A nanobody against an Asgard archaeal cold-shock domain

The starting design is a nanobody modelled against the strands and loops of a cold-shock domain (CSD) protein from the Asgard group. Its CDR3 covers a patch of exposed phenylalanines, while CDR1 and CDR2 meet a charged loop.

Target: MKGTIKRILYEKNFGFLSVEDEEKDIFFHRSGVKEDFNDLRDGEEVEFEIEDKERGPQATNIVKI

Starting nanobody: EVQLLESGGGLVQPGGSLRLSCAASGRTSDALFYAWFRQAPGKERELVSEIFDGEPPLYADSVKGRFTISRDNSKNTLYLQMNSLKPEDTAVYYCNAFRPRRGDYEDYWGQGTLVTVSS

Folding the sequences together gives this model.
């Protein structure tokens, strides 16, 4: 899936993606990012997968396009 | 609602050890990430350690090898074992929990417990 980084909370190690035609942003944790989390910026396009984890659905395998 | 209550802070000499506890109560059975933060006088609050499912805990570089985070699920209690304490570890330590929501998150903090490392 493709999405755009909407918000990153660097000090808390998580963020949110937006996806075209989705009303709600998708949560991701630092552990789901294949690249350096601290190099991600708001507005960057990424490719990712959705996993159903114990804490709910998360974006994982996140890479910059 | 989640309530967090820290304990275990105090005065300790350099090289000493302390174990901080954080008792969690309320709606704690789902979707919480737990962490320890600290804030020294005149400094910004910083992450010390974070625990989450399926991955090793995260540690700030300044505490790696000295601090260990753990959780006792049967008691809903988070721990921070602090060994080889240094004066720069002096801070108020805060227990933090957050729960992701669609588009946002719930954020819960304890009152903090003071750790002073001094001769």
């Amino acid at each position: 899936m493709k999405g755009t980084i909407k918000r990153i909370l660097y000090e808390k190690n998580f963020g949110f993606l937006s996806v075209e035609d989705e009303e709600k942003d998708i949560f991701f944790h630092r552990s789901g990012v294949k690249e350096d989390f601290n190099d991600l910026r708001d507005g960057e396009e990424v490719e990712f997968e959705i996993e159903d984890k114990e804490r709910g659905p998360q974006a994982t395998n996140i890479v910059k396009i | 609602e989640v309530q967090l209550l820290e304990s275990g802070g105090g005065l300790v000499q350099p090289g000493g050890s302390l174990r901080l506890s954080c008792a969690a109560s309320g709606r704690t059975s789902d979707a919480l990430f737990y962490a320890w933060f600290r804030q020294a006088p005149g400094k910004e609050r910083e992450l010390v350690s974070e625990i989450f499912d399926g991955e090793p805990p995260l540690y700030a570089d300044s505490v790696k090898g000295r601090f260990t985070i753990s959780r006792d699920n049967s008691k809903n209690t988070l721990y921070l074992q602090m060994n080889s304490l240094k004066p720069e570890d002096t801070a108020v330590y805060y227990c933090n929990a957050f729960r992701p929501r669609r588009g946002d998150y719930e954020d819960y903090w304890g009152q903090g417990t003071l750790v002073t490392v001094s001769s």

Residues are numbered sequentially along each chain, not by an antibody convention. Structures and outcomes are computed rather than measured, with each change in binding reflecting how a structure prediction model scores the variant's interface.

The binder's Phe33, Phe98, Pro100 and Tyr105 share a hydrophobic surface formed by the target's Leu9, Phe14, Phe16 and Phe27. Around it, the binder's Glu50 hydrogen-bonds to Asn13 and His29, Asp53 pairs with Arg55, and Asp107 pairs with Lys12. Each variant is compared with its parent, the best design up to that point.

The first variant changes Asp53 to Trp, Arg102 to Ser and Asp107 to Gln, and computed binding goes down. Both salt bridges become impossible, and the arginine that lay against the target's Lys24 is gone. Lost charge pairing is a plausible cause, but the complex cannot be modelled reliably and no single substitution can be blamed.

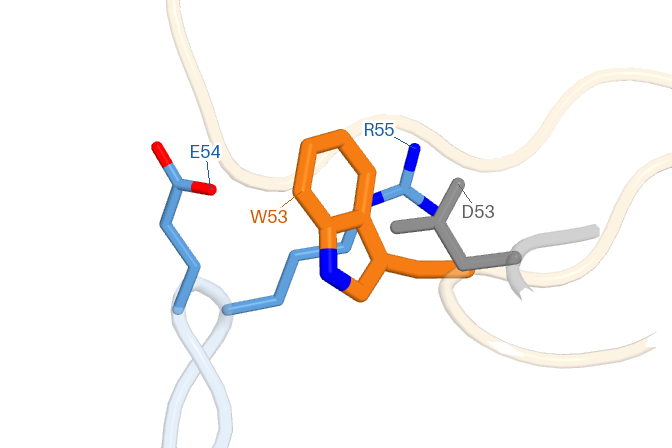
Asp53 to Trp beside Glu54 and Arg55, with the old side chain gray, the new one orange and target residues blue. Here and below, any dashes link polar atoms that lie close in one sampled model; the description keeps to bonds found in a majority of the models.

Leu32 to Tyr, in CDR1, is inferior by the score. The leucine hydrogen-bonds to the target's Arg55 through backbone, which tyrosine could also do. With the variant's placement uncertain, the contacts offer no explanation.

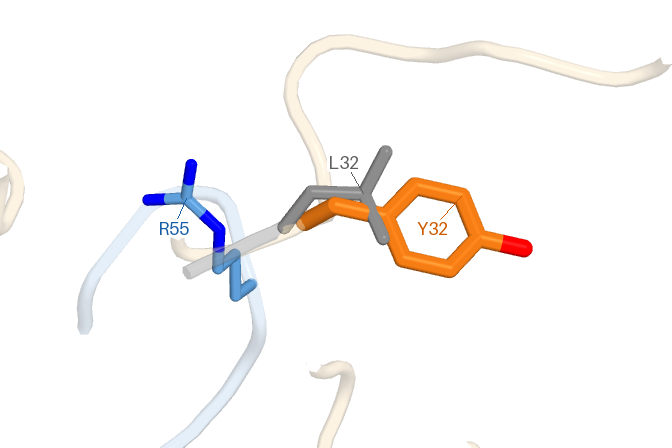
Leu32 to Tyr near the target's Arg55.

With Phe33 to Tyr, Glu50 to Tyr and Tyr105 to Thr, computed binding goes down, and no dependable pose emerges. The substitutions add a hydroxyl where the binder met the target's Phe27 and Arg55, remove the carboxylate serving Asn13 and His29, and shrink the cover over Leu9, Phe14 and Phe16. Any of these could be costly.

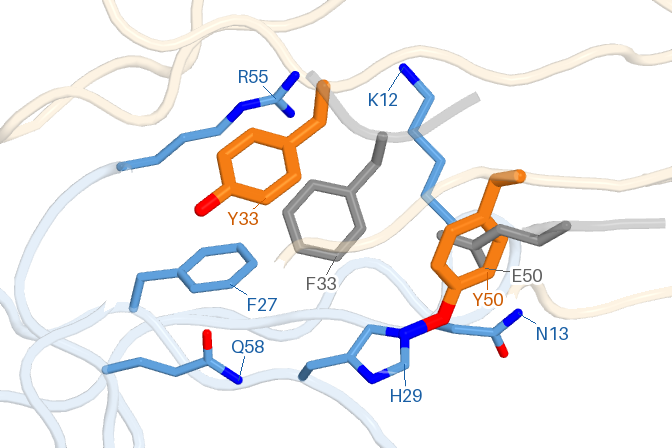
Glu50 to Tyr and Phe33 to Tyr, with the target's Asn13, Phe27, His29 and Arg55.

Pro100 to Met leaves the score about level. The longer CDR3 side chain reaches the target's Phe16 as well as Phe27, but the binder's Phe33 loses Phe27 and other CDR1 contacts rearrange. Gains and losses appear to cancel.

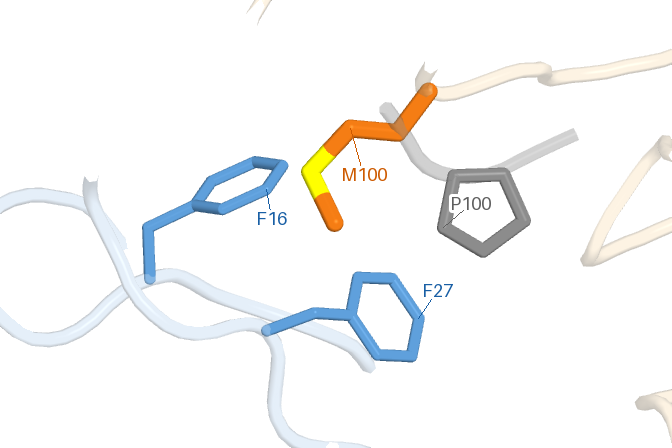
Pro100 to Met beside the target's Phe16 and Phe27.

When Pro100 goes to Val instead, computed binding goes up, and this variant becomes the parent. Valine touches the target's Phe27 just as proline did, so no new contact explains the gain. A compact branched group may fit the ring better, or the loop may benefit from a freer backbone.

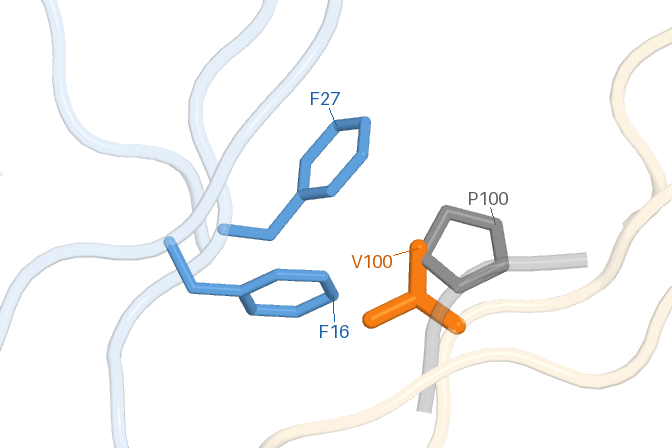
Pro100 to Val beside the target's Phe16 and Phe27.

Ala31 to Asp with Tyr105 to Gly is far inferior by the score, and the binder has no clear placement. Alanine lay against the target's Arg55, and tyrosine covered Leu9, Phe14 and Phe16. Stripping that cover while loosening CDR3 seems the likelier harm, although the aspartate is not tested separately.

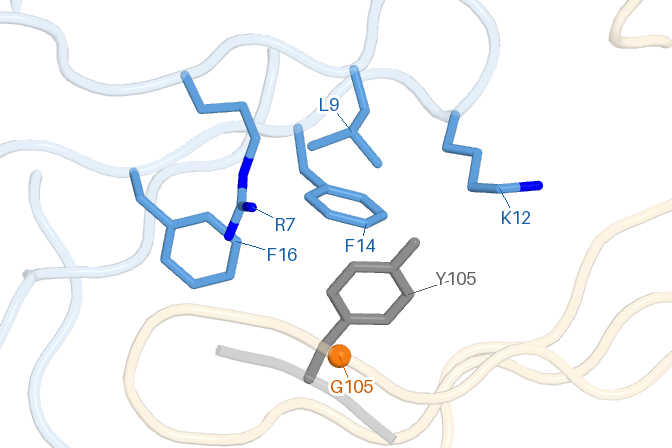
Tyr105 to Gly, with the target's Leu9, Phe14 and Phe16.

On the Val100 parent, Leu32 to Tyr leaves computed binding essentially unchanged. The backbone hydrogen bond to the target's Arg55 survives, the new ring finds no partner, and the binder's Phe33 slips off Phe27.

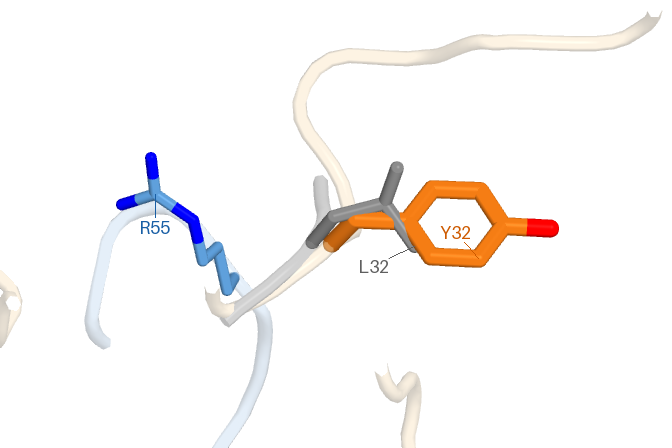
Leu32 to Tyr and the target's Arg55.

Combining Leu32 to Tyr with Asn96 to Tyr sends computed binding down and leaves the pose unresolved. Asn96 only grazed the target's Lys12. Since Tyr32 alone is tolerated in this parent, the added ring at 96 is implicated, perhaps through crowding.

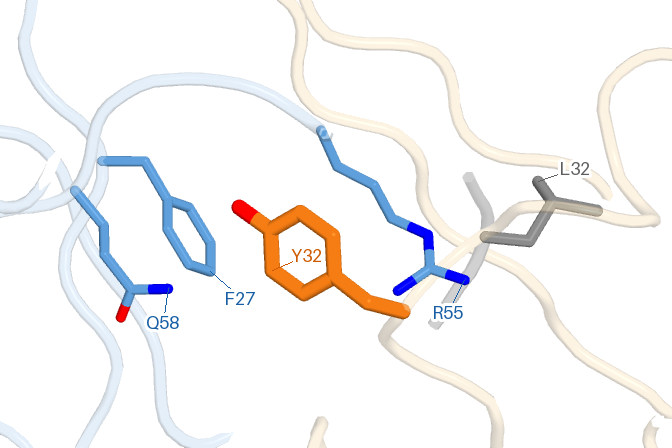
Leu32 to Tyr, with the target's Phe27, Arg55 and Gln58.

Asp53 to Tyr with Glu55 to Gly, both in CDR2, scores about the same as the parent. The aspartate paired with the target's Arg55 but also sat near the like charge of Glu54. In a shifted pose, tyrosine rests against both, while glycine gives up the binder's contact with Ser31. Relief of repulsion may offset the lost interactions.

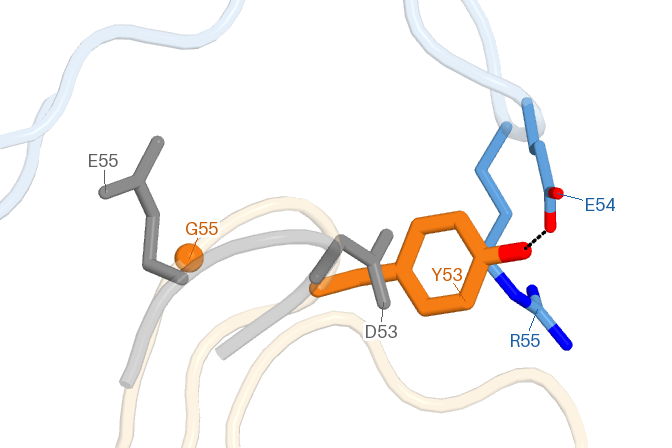
Asp53 to Tyr and Glu55 to Gly near the target's Glu54 and Arg55, with the old binder laid onto the new pose.

Asp53 to Tyr, Leu58 to Phe and Phe98 to Tyr together raise computed binding sharply, and all three are carried forward. The pose shifts, and Tyr53 trades the salt bridge for contacts with the target's Phe27, Lys53, Arg55, Gly56 and Gln58, plus backbone-mediated hydrogen bonds with Pro57 and Gln58. Tyr98 keeps Phe14 and exchanges Phe27 for Leu9 and Lys12, while Phe58, like the leucine, only brushes Asn13.

Tyrosine suits such surroundings because its ring can lie along lysine and arginine side chains while its hydroxyl forms hydrogen bonds. Yet Tyr53 brought no net gain alongside Gly55, so the credit belongs to the combination.

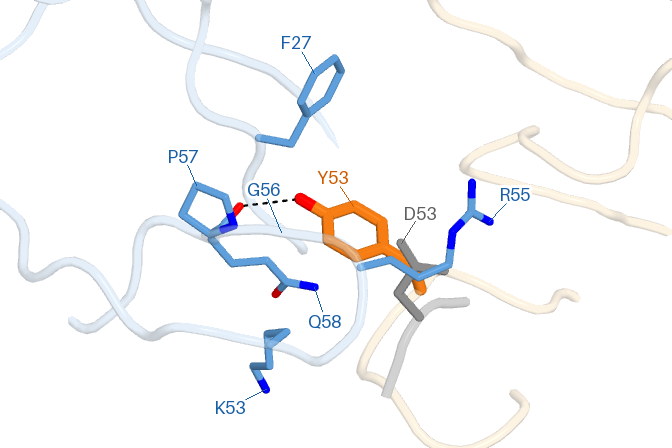
Asp53 to Tyr among the target's Phe27, Lys53, Arg55, Gly56, Pro57 and Gln58, with the old binder laid onto the new pose.

Arg102 to Pro is inferior to this new parent by the score. Neither residue holds a steady contact here, but the binder's Tyr105 loses the target's Phe27. Proline may act indirectly by restricting the shape of CDR3.

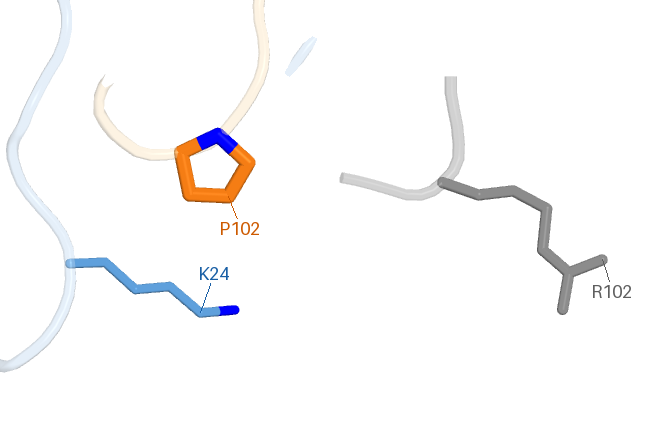
Arg102 to Pro near the target's Lys24, with the old binder laid onto the new pose.

Computed binding goes down steeply with Asp30 to Ser. A backbone hydrogen bond to the target's Arg55 disappears, the binder's Phe52 loses Phe28 and Gln58, and Tyr53 loses Lys53. Serine has the same backbone, so the aspartate side chain probably helps position CDR1 against this largely basic loop.

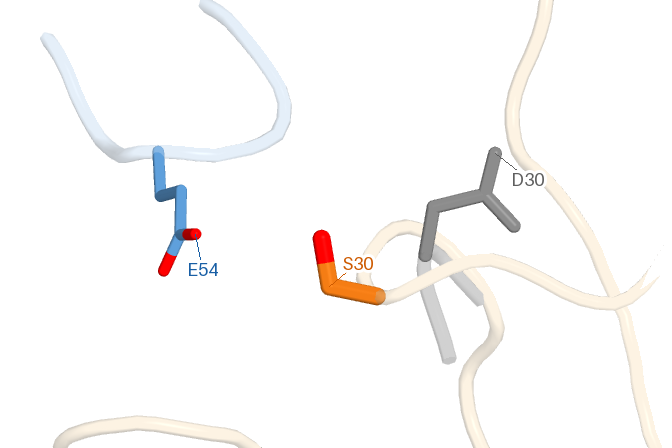
Asp30 to Ser near the target's Glu54, with the old binder laid onto the new pose.

Ala31 to Thr with Phe52 to Asp makes little difference to the score. Phe52 touched the target's Phe14, Phe28, His29 and Gln58. In a new pose, the aspartate forms salt bridges with Lys53 and Arg55, and Thr31 leans on Glu54 and Arg55 in place of a backbone hydrogen bond. Charge pairing appears to compensate for the lost aromatic contacts.

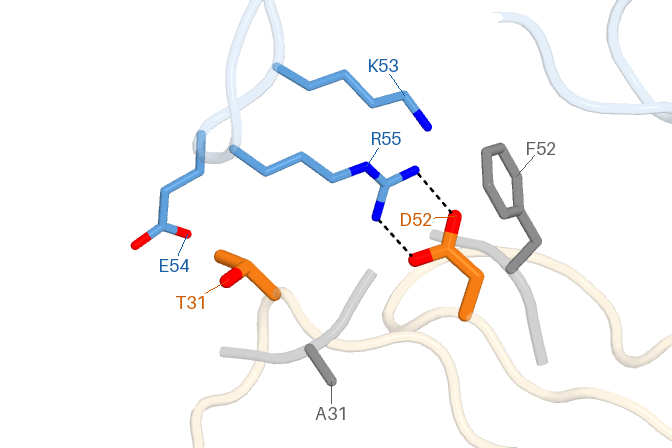
Phe52 to Asp and Ala31 to Thr, with the target's Lys53, Glu54 and Arg55 and the old binder laid onto the new pose.

In the current parent, Leu32 to Tyr is far inferior by the score. Leucine here touches the target's Phe27, and tyrosine adds Phe16. However, the binder's Tyr53 loses Phe27 and Gly56, and Phe52 moves from Gln58 to Phe27. The larger ring seems to gain its contact at the expense of CDR2.

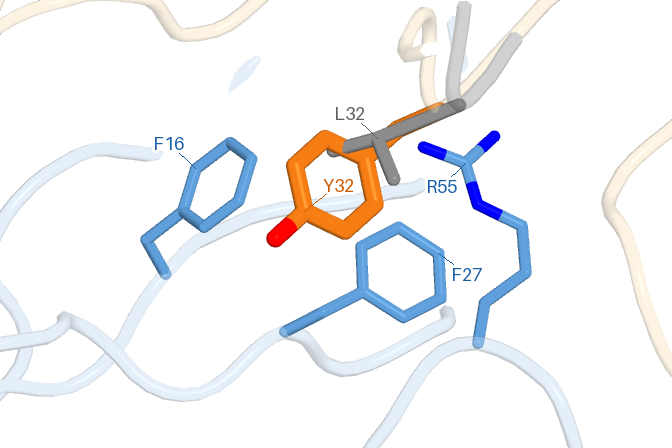
Leu32 to Tyr, with the target's Phe16, Phe27 and Arg55.

Pairing Leu32 to Tyr with Phe52 to Leu also lowers computed binding greatly. The pose shifts, Tyr32 has no lasting partner, and Leu52 meets only the target's Arg55, abandoning the phenylalanine's broad footprint. Tyr32 alone is already damaging, so the cost of Leu52 is unclear.

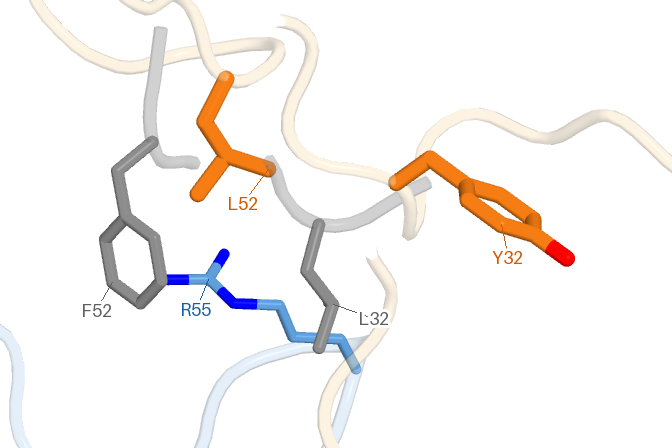
Phe52 to Leu and Leu32 to Tyr near the target's Arg55, with the old binder laid onto the new pose.

With Ser29 to Asp and Asp107 to Phe, computed binding falls a long way and the model finds no convincing arrangement. Ser29 was marginal to the target's Arg55, whereas Asp107 formed a salt bridge with Lys12. Losing that pair is the more obvious suspect, though neither substitution is isolated.

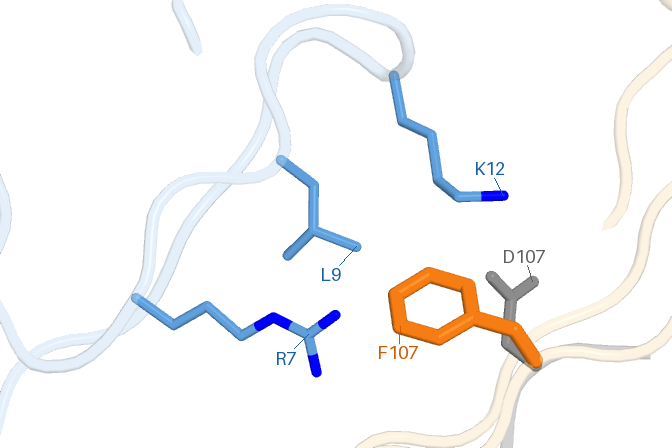
Asp107 to Phe near the target's Arg7, Leu9 and Lys12, with the variant laid onto the parent's pose.

Gly54 to Thr with Arg102 to Pro is superior by the score, and both are kept. Threonine gives up glycine's backbone hydrogen bond with the target's Lys53 and makes no steady contact. The pose shifts so that Pro102 meets Lys24, while the binder's Leu32 and Phe33 return to Arg55. Because Pro102 alone was unfavorable, Thr54 appears to make the difference in this pairing, perhaps by reshaping CDR2.

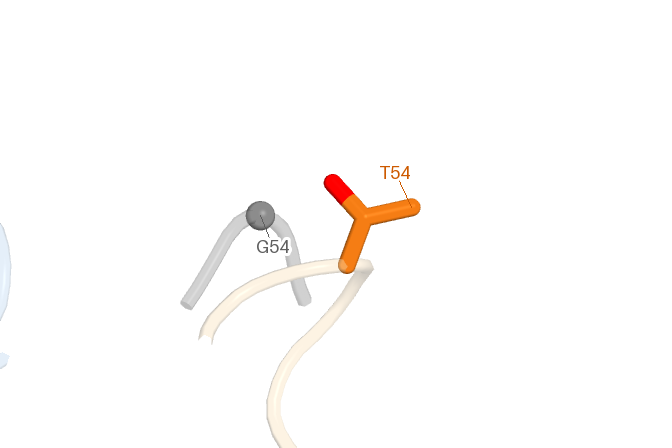
Gly54 to Thr, with the old binder laid onto the new pose and no target residue close enough to draw.

This variant is the best overall, with a confidently modelled interface and computed binding far above the start. It carries Tyr53, Thr54, Phe58, Tyr98, Val100 and Pro102.

Final nanobody: EVQLLESGGGLVQPGGSLRLSCAASGRTSDALFYAWFRQAPGKERELVSEIFYTEPPFYADSVKGRFTISRDNSKNTLYLQMNSLKPEDTAVYYCNAYRVRPGDYEDYWGQGTLVTVSS

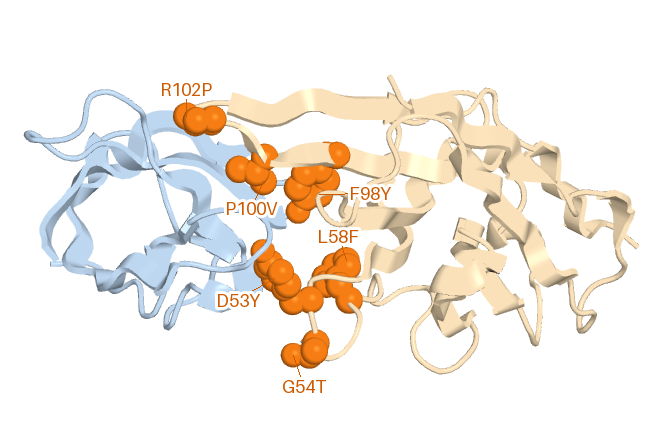
The final complex, with the target pale blue, the binder pale orange and side chains that differ from the start as orange spheres.

The predictions favor a binder that covers the target's Leu9, Phe14, Phe16 and Phe27 with aromatic residues at 52, 98 and 105 and a compact valine at 100. At the target's Lys53 to Arg55 loop, they favor the binder's Asp30, Leu32, Phe33 and Tyr53. Acidic side chains complete the rim, with Glu50 facing Asn13 and His29, Asp104 pairing with Arg7, and Asp107 pairing with Lys12. Of these choices, only Val100, Asp30 and Leu32 are supported by single substitutions, and the rest are inferred from combinations and contacts.

The predictions argue against tyrosine at binder position 32 or 96, serine at 30, and Pro102 without Thr54. They also discourage shrinking Tyr105 or removing the charge of Asp107, although those changes come only in combinations. An added contact is no guarantee of better computed binding on this target, since it can displace others in a neighboring loop.